The target is the HTH-type transcriptional regulator SarZ from Sulfolobaceae.

Target sequence: MRKNFIVYKVKYLTVILAIKYSEAWDLITGLTRRINKETDKALEQIGLSYFEFKVMCALEEEGKVPMSRIAEKYMLTKAGLTSIIDRLEEKELVRRVRSESDRRVIYVELTEKGREKLMESRKIFLNVLSSFLSKLSEDEIKELERIFSKLFS

Starting minibinder sequence: MSKEEAKALLFLLMLAMLRRYYRRWRREEAEEEAEDSSSSSSSSLYRAIWMLMELMDILNRFLRGVRNGEDPDDVVRRLFRLIERLRSE

The predicted pose of the binder on its target:
């Protein structure tokens, strides 16, 4: 009885919120997909894909991490992540390091070349994002900042 | 779970995660400014948008899994575990 009541309450609330927020979800996902596409196009000029860039960002933030942690973060299959890491390693941007305590665990980390490439890639990403934000007036940017502050307080 | 119900739940989880990361980012930025007056604070909006894009990429892969016939309850449990790890860091 308690499990059925909890499930029913969550389902009921989700239906109500689906009416209210599904279009907002679609608009946000549409905008982010467009930004991703433009970033991927711009990164192609320096030999990277958007998702390779994202993996490199994650490695910089977390340092040396197991491949399984990256796969979980991005909800990737093992094969999908292995393909990305293979391409990055072929470009000498990352390296694999086997765990001393558990030889089944493979860590991945940025190389120094990888860190340099990541700085270049971030600059490209920020230029793409700036071009999207340039569609807004200064007043609209201030209002967007106010809205984010309110939503995140 | 329907696709629309999943979107609504994901939207609310997205807002909760963004609130936590944005507050943490602002505290760290304030600490840096107190130590180094040359630090720029203009990147807060760009960082928030980057975090939004990161979450949207993850959540869209989740919805793709649901469309492809994965058990929605299992996919939601994986997503909650990921969110909890991100919050604990």
């Amino acid at each position: 009885m308690r499990k059925n009541f909890i499930v029913y309450k969550v389902k009921y609330l989700t239906v109500i919120l689906a009416i209210k927020y599904s279009e907002a979800w679609d608009l946000i996902t549409g905008l982010t997909r467009r930004i991703n596409k433009e970033t991927d196009k711009a990164l192609e000029q320096i030999g990277l894909s958007y998702f390779e860039f994202k993996v490199m960002c994650a490695l910089e933030e977390e340092g040396k991490v197991p491949m399984s942690r990256i796969a979980e973060k991005y909800m990737l299959t093992k094969a999908g992540l292995t393909s990305i890491i293979d391409r990055l390693e072929e470009k000498e941007l990352v390296r694999r390091v086997r765990s001393e305590s558990d030889r089944r665990v493979i860590y991945v980390e940025l190389t120094e070349k990888g860190r340099e490439k990541l700085m270049e890639s971030r600059k490209i990403f920020l230029n793409v994002l700036s071009s999207f934000l340039s569609k807004l007036s200064e007043d609209e940017i201030k209002e967007l900042e106010r809205i984010f502050s309110k939503l995140f307080s | 779970m329907s696709k629309e119900e999943a979107k609504a739940l994901l939207f609310l989880l997205m807002l909760a995660m963004l609130r936590r990361y944005y507050r943490r980012w602002r505290r760290e930025e304030a600490e840096e400014e107190a130590e180094d007056s040359s630090s720029s604070s203009s990147s807060s909006l760009y960082r928030a948008i980057w975090m939004l894009m990161e979450l949207m990429d993850i959540l869209n892969r989740f919805l793709r899994g649901v469309r492809n016939g994965e058990d929605p309850d299992d996919v939601v449990r994986r997503l909650f575990r990921l969110i909890e790890r991100l919050r604990s860091e």

All structures and outcomes here are computed predictions, untested by experiment.

## Round 1

Is Phe11Val/Arg26Tyr/Arg61Trp in the binder likely to harm binding?

Result: Yes, likely harmful, and the starting sequence remains the working design. Originally, Phe11 in helix 1 rests against target Tyr21, Ala24 and Trp25, Arg26 grazes target Ser149, and Arg61 in helix 2 meets target Phe51 and Leu76. The variant cannot be placed reliably. Valine may underfill the aromatic patch, but no substitution is tested alone.

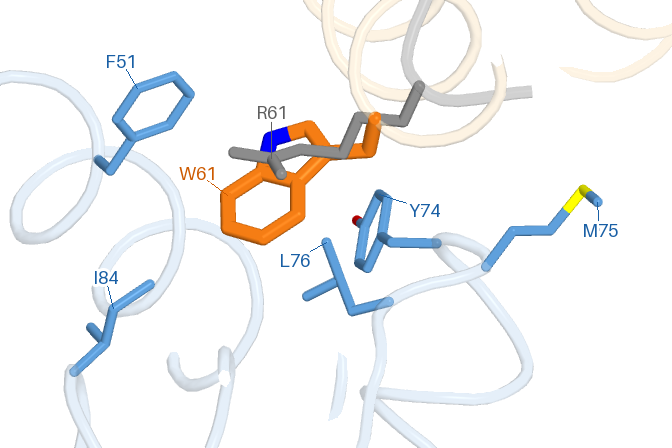
Arg61Trp near target Phe51, Tyr74, Met75 and Leu76, with the old side chain gray, the new one orange and target residues blue. These views use one predicted model apiece and draw its polar contacts as dashes; only those that persist from model to model count as bonds in the text.

## Round 2

How would you rate Leu52Tyr as a modification to the binder?

Result: Harmful, most likely. Leu52 in helix 2 lies against target Ile28 and Thr32, and tyrosine leaves the binding arrangement uncertain. The site probably suits a compact nonpolar side chain better than a bulky ring bearing a hydroxyl.

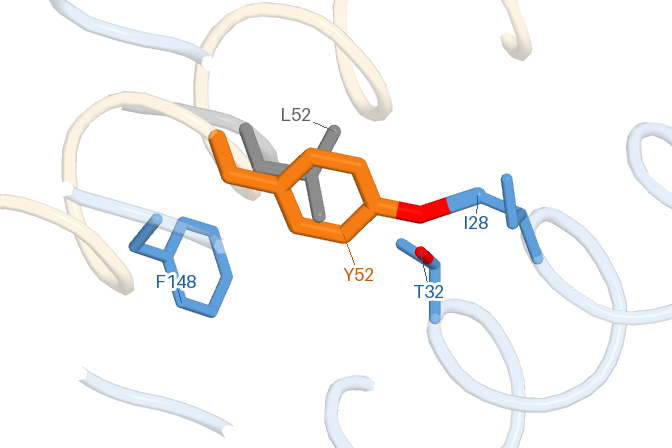
Leu52Tyr near target Ile28, Thr32 and Phe148.

## Round 3

Is the Arg19Leu/Trp50Phe variant a gain, a loss or neutral for binding?

Result: A predicted loss, with no dependable model of the complex. Binder Arg19 hydrogen-bonds to the backbone of target Leu151, which a leucine side chain cannot do. Binder Trp50 contacts target Phe53, Lys54, Cys57 and Phe125, where phenylalanine would offer less surface. Either change could be responsible.

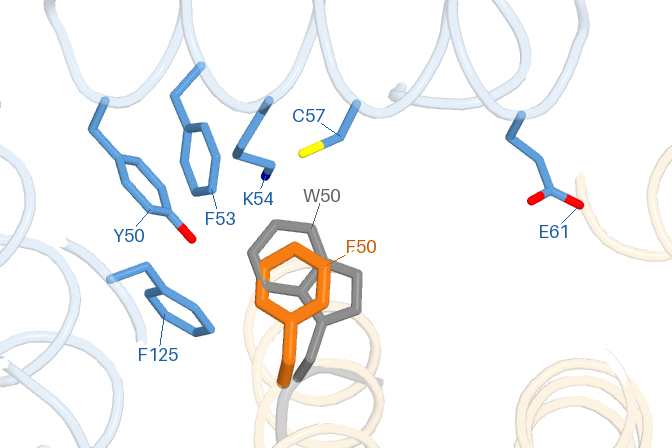
Trp50Phe near target Phe53, Lys54, Cys57 and Phe125.

## Round 4

Is Leu10Glu likely to be harmful to binding?

Result: No, likely neutral, and it is not adopted. Like the leucine, binder Glu10 leans on target Trp25, and it adds a hydrogen bond to that residue. The bond may roughly offset the cost of bringing a charge into the interface.

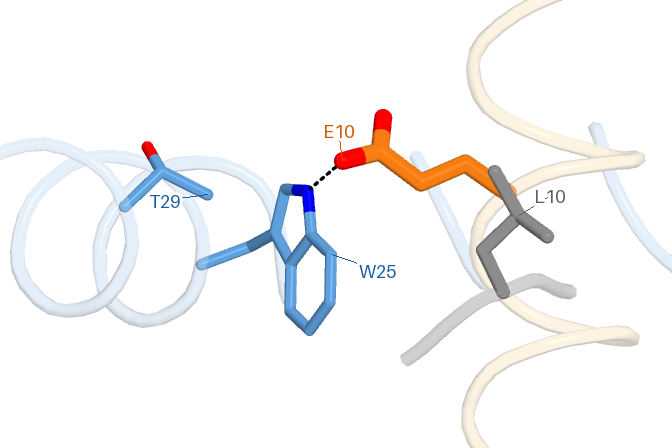
Leu10Glu near target Trp25 and Thr29.

## Round 5

How does Glu4Asp/Arg85Leu rate as a change to the binder?

Result: Beneficial, most likely, and both substitutions enter the working design. Binder Glu4 only brushes target Ala18 and Ser22, whereas the shorter aspartate hydrogen-bonds to Ser22. In helix 3, Leu85 gives up arginine's salt bridge to target Glu72 and just grazes target Arg69. That bridge appears dispensable, though neither substitution can be credited alone.

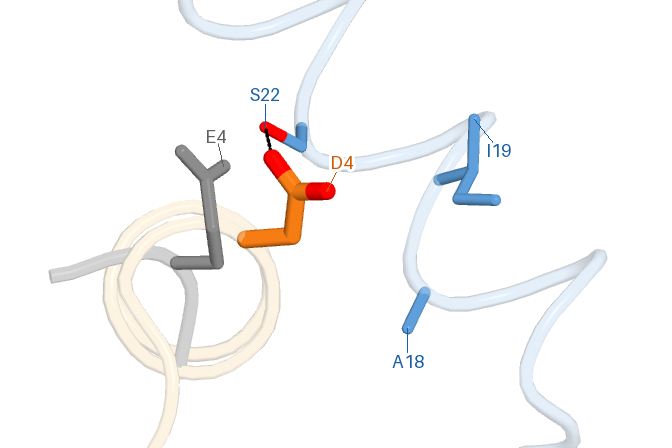
Glu4Asp near target Ala18, Ile19 and Ser22.

## Round 6

Would you label Met51Lys a gain, a loss or neutral?

Result: A large predicted gain, and it is carried forward. Met51 in helix 2 has no lasting contact with the target, while lysine forms a salt bridge with target Glu61. Binder Ile49 also reaches target Phe148, and binder Asn60 gains hydrogen bonds to target Trp25 and Thr29. The new charge pair plausibly helps seat the whole helix.

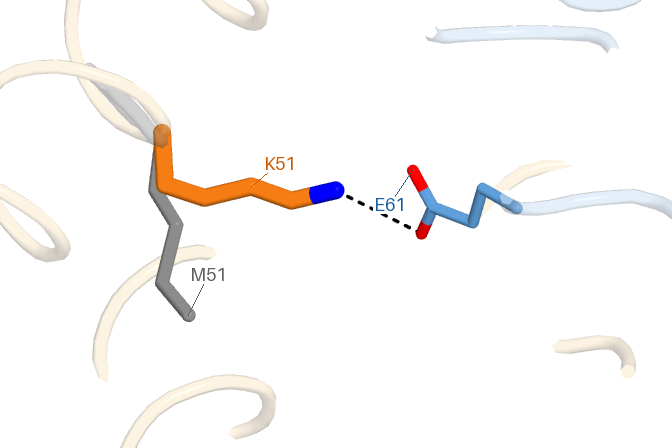
Met51Lys near target Glu61.

## Round 7

Is Tyr22Arg/Met56Tyr likely to hurt binding?

Result: Yes, likely very harmful. Binder position 22 keeps its contact with target Phe152. Binder Met56 lies along target Trp25, Ile28 and Thr29, but tyrosine meets Thr29, Thr32 and Arg33 instead. The binder shifts, loses its contacts with target Ser22 and brings its Arg20 near the like-charged target Lys73. A rigid ring may fit poorly where flexible methionine lay, although Tyr22Arg could contribute.

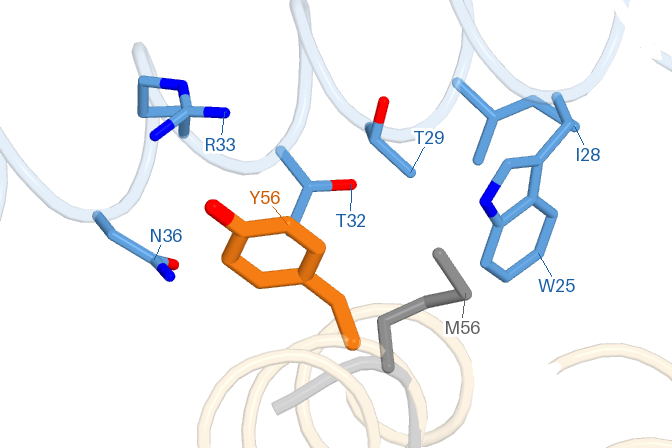
Met56Tyr near target Trp25, Ile28, Thr29, Thr32 and Arg33.

## Round 8

How would you rate Asp4Arg/Leu18Met/Ser88Val?

Result: Beneficial, most likely, and all three join the working design. Binder position 4 trades its hydrogen bond to target Ser22 for contact with target Ile19. Met18 touches target Phe152, as leucine did. Near the binder's end, Val88 loses serine's hydrogen bond to target Arg69 and only skims it. These contacts do not clearly explain the improvement.

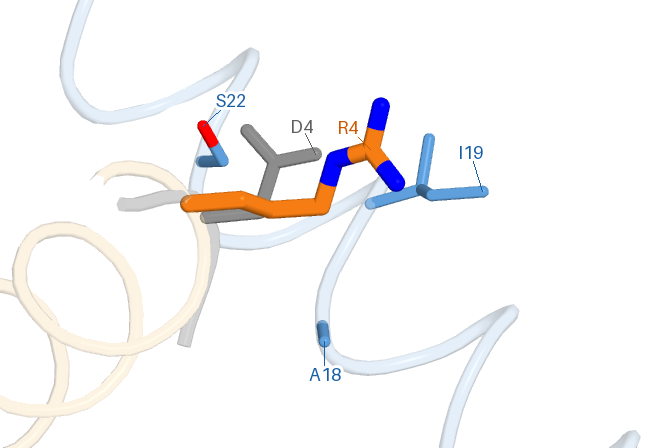
Asp4Arg near target Ala18, Ile19 and Ser22.

## Round 9

Does Ile58Val count as a gain, a loss or neutral?

Result: A predicted loss. Ile58 in helix 2 contacts target Tyr74, and valine touches both Tyr74 and Met75. However, binder Asn60 loses its hydrogen bond to target Trp25. The smaller side chain may let the helix settle less favorably, despite the added contact.

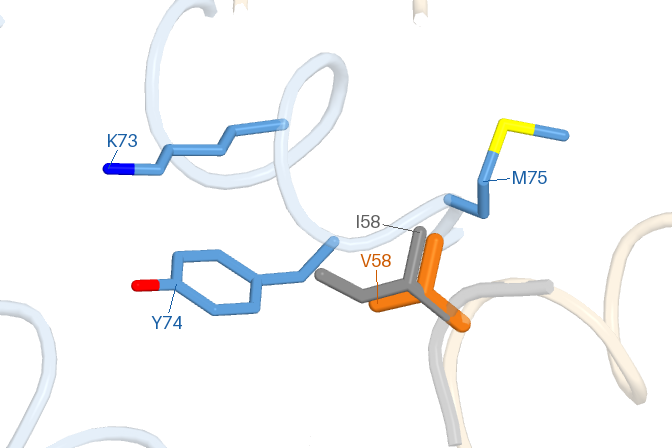
Ile58Val near target Lys73, Tyr74 and Met75.

## Round 10

Is Ala16Lys/Ser42Met/Met53Ile likely to harm binding?

Result: No, likely neutral, so the working design stands. Binder positions 16, in helix 1, and 42, in a loop, make no persistent target contact before or after. Ile53 preserves methionine's contacts with target Thr32, Ile35 and Phe125, consistent with one nonpolar side chain standing in for another.

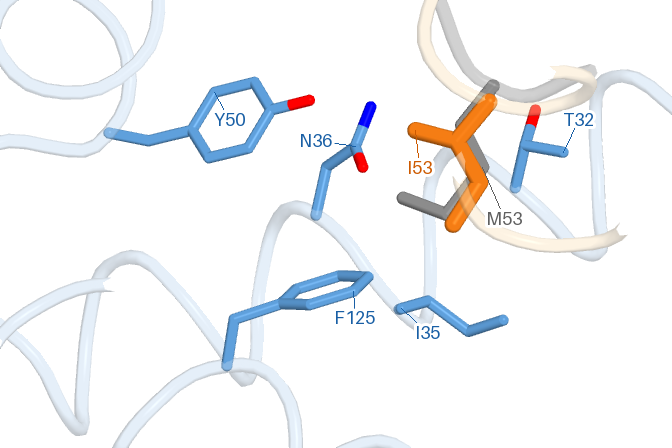
Met53Ile near target Thr32, Ile35 and Phe125.

## Round 11

How would you rate Leu52Lys as a modification?

Result: Very harmful, most likely. Binder Leu52 sits against target Ile28, and with lysine no reliable arrangement emerges. Burying a charge there is probably costly. Together with the tyrosine variant, this suggests a need for a modestly sized hydrophobic residue.

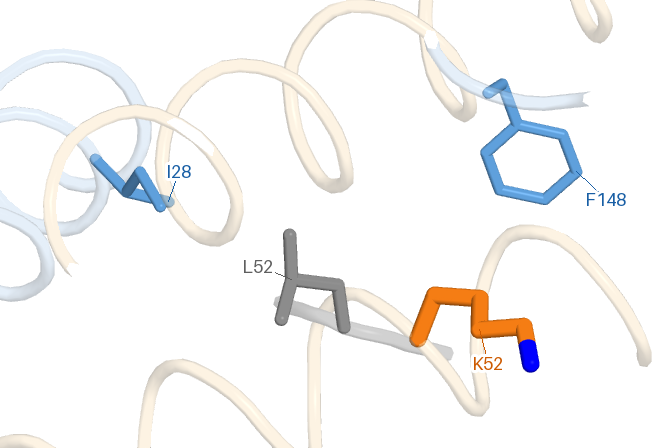
Leu52Lys near target Ile28 and Phe148.

## Round 12

Is Arg61Ile/Leu63Phe a gain, a loss or neutral?

Result: A predicted loss. Binder Arg61 hydrogen-bonds to the backbone of target Tyr74 and lies against Met75 and Leu76, while isoleucine retains only Met75. Binder Phe63 loses leucine's faint contact with target Trp25, and the bond from binder Asn60 to Trp25 also disappears. Arginine's reach and polar tip may matter, but its replacement is not isolated.

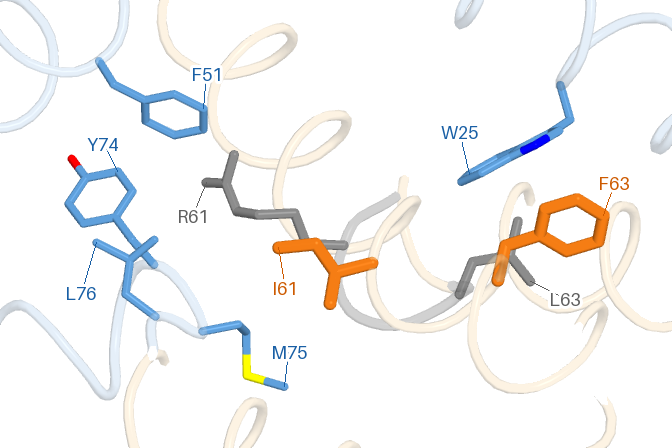
Arg61Ile/Leu63Phe near target Trp25, Tyr74, Met75 and Leu76.

## Round 13

Is Leu45Phe/Leu86Glu likely to be harmful to binding?

Result: Yes, likely very harmful, and the variant's placement is uncertain. Leu45 in helix 2 nestles against target Leu144, Glu145 and Phe148, where phenylalanine may be too bulky. Leu86 in helix 3 touches target Lys73. Glutamate could in principle pair with that lysine, but might also disturb the binder's own packing. The two effects cannot be separated.

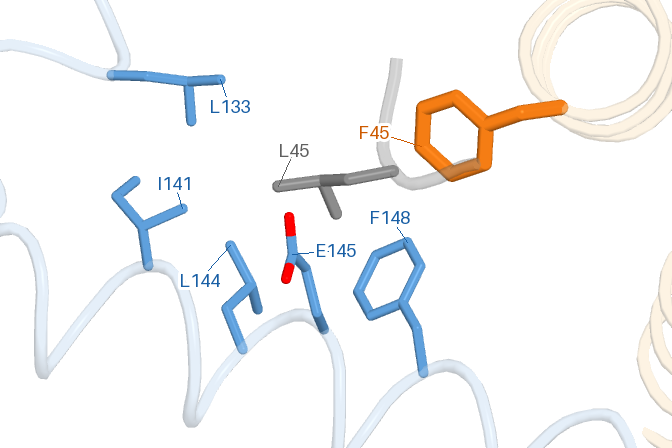
Leu45Phe, overlaid on the earlier design's pose, near target Leu144, Glu145 and Phe148.

## Round 14

How does Arg4Glu/Arg61Ile/Arg81Lys rate as a change to the binder?

Result: Very harmful, most likely, with no trustworthy model of the complex. Beforehand, binder Arg4 touches target Ile19, Arg61 engages the target's Tyr74 to Leu76 stretch, and Arg81 has no stable target contact. Every tested replacement of Arg61 occurs in a poorer variant, making it a suspect, though always alongside other substitutions.

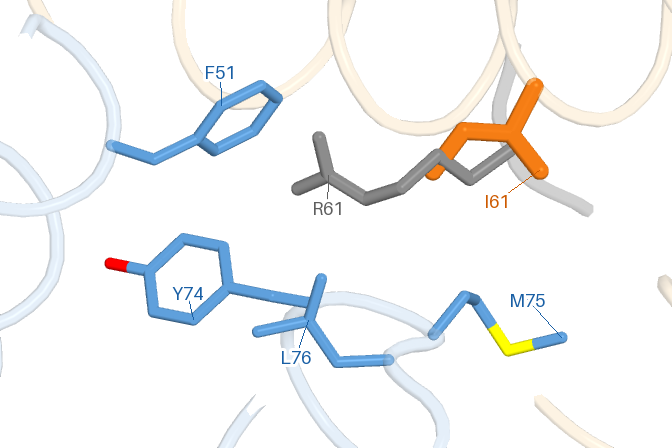
Arg61Ile near target Phe51, Tyr74, Met75 and Leu76.

## Round 15

Would you label Leu45Lys a gain, a loss or neutral?

Result: A large predicted loss. Binder Lys45 gives up leucine's contacts with target Leu144, Glu145 and Phe148. Nearby, binder Tyr46 loses target Leu133, and binder Ala48 loses target Phe148. This largely hydrophobic patch seems to need a well-fitting nonpolar side chain, even with Glu145 close by.

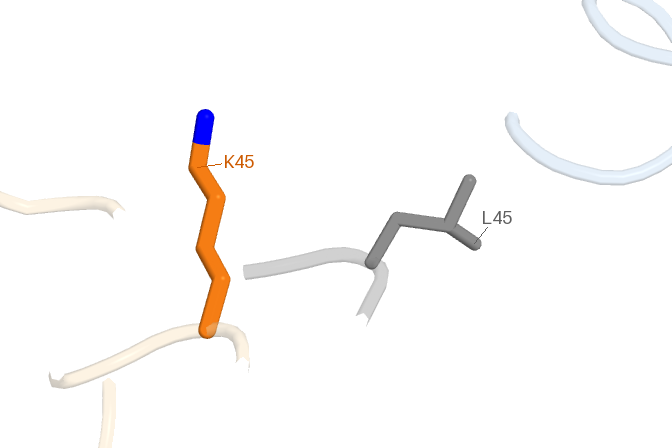
Leu45Lys, with the earlier binder overlaid on the variant's pose.

## Round 16

Is Met53Ile alone likely to harm binding?

Result: No, likely neutral, and methionine stays. Either residue at binder position 53 contacts target Thr32, Ile35 and Phe125. As in round 10, the site appears to accept a branched hydrophobic side chain as readily as a linear one.

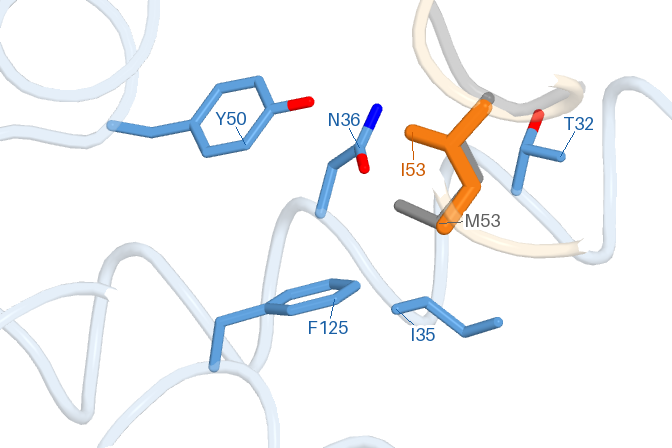
Met53Ile beside target Thr32, Ile35, Asn36, Tyr50 and Phe125.

## The final design

The best design overall comes from round 8 and differs from the start by Glu4Arg/Leu18Met/Met51Lys/Arg85Leu/Ser88Val. It is predicted to bind far better than the starting design, with a confidently modelled interface.

Final sequence: MSKREAKALLFLLMLAMMRRYYRRWRREEAEEEAEDSSSSSSSSLYRAIWKLMELMDILNRFLRGVRNGEDPDDVVRRLFRLIELLRVE

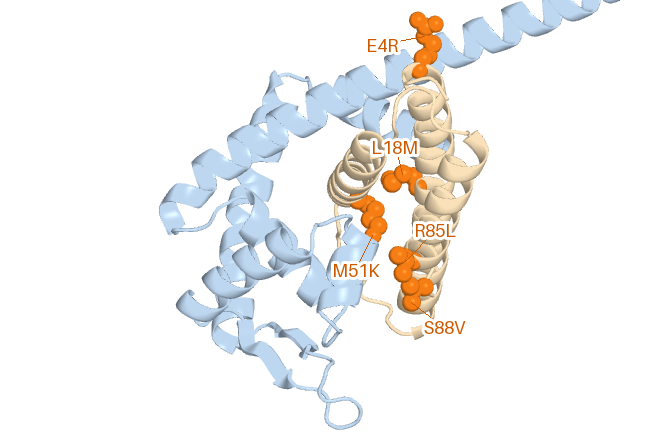
The final complex, with the target pale blue, the binder pale orange and side chains that differ from the start as orange spheres.

## What this target wants

The predictions favor a largely hydrophobic face on binder helix 2. Leucine suits position 45, against target Leu144 and Phe148, and position 52, against target Ile28. Position 53 takes methionine or isoleucine, while position 58 prefers isoleucine to valine. Binder Phe11, Trp50 and Met56 also make broad contacts and look worth keeping, though they were changed only in combinations.

Around this core, the clearest predicted benefit comes from lysine at binder position 51 pairing with target Glu61. The favored design also keeps Arg19 and Arg61 bonded to the target's backbone, Asp57 paired with target Lys54, and Asn60 bonded to target Trp25 and Thr29. Binder position 10 tolerates glutamate, and the starting polar contacts of positions 85 and 88 appear expendable.

The predictions argue against lysine at binder positions 45 and 52 and tyrosine at 52. More tentatively, they disfavor aromatic rings at 45 and 56 and hydrophobic replacements for Arg61.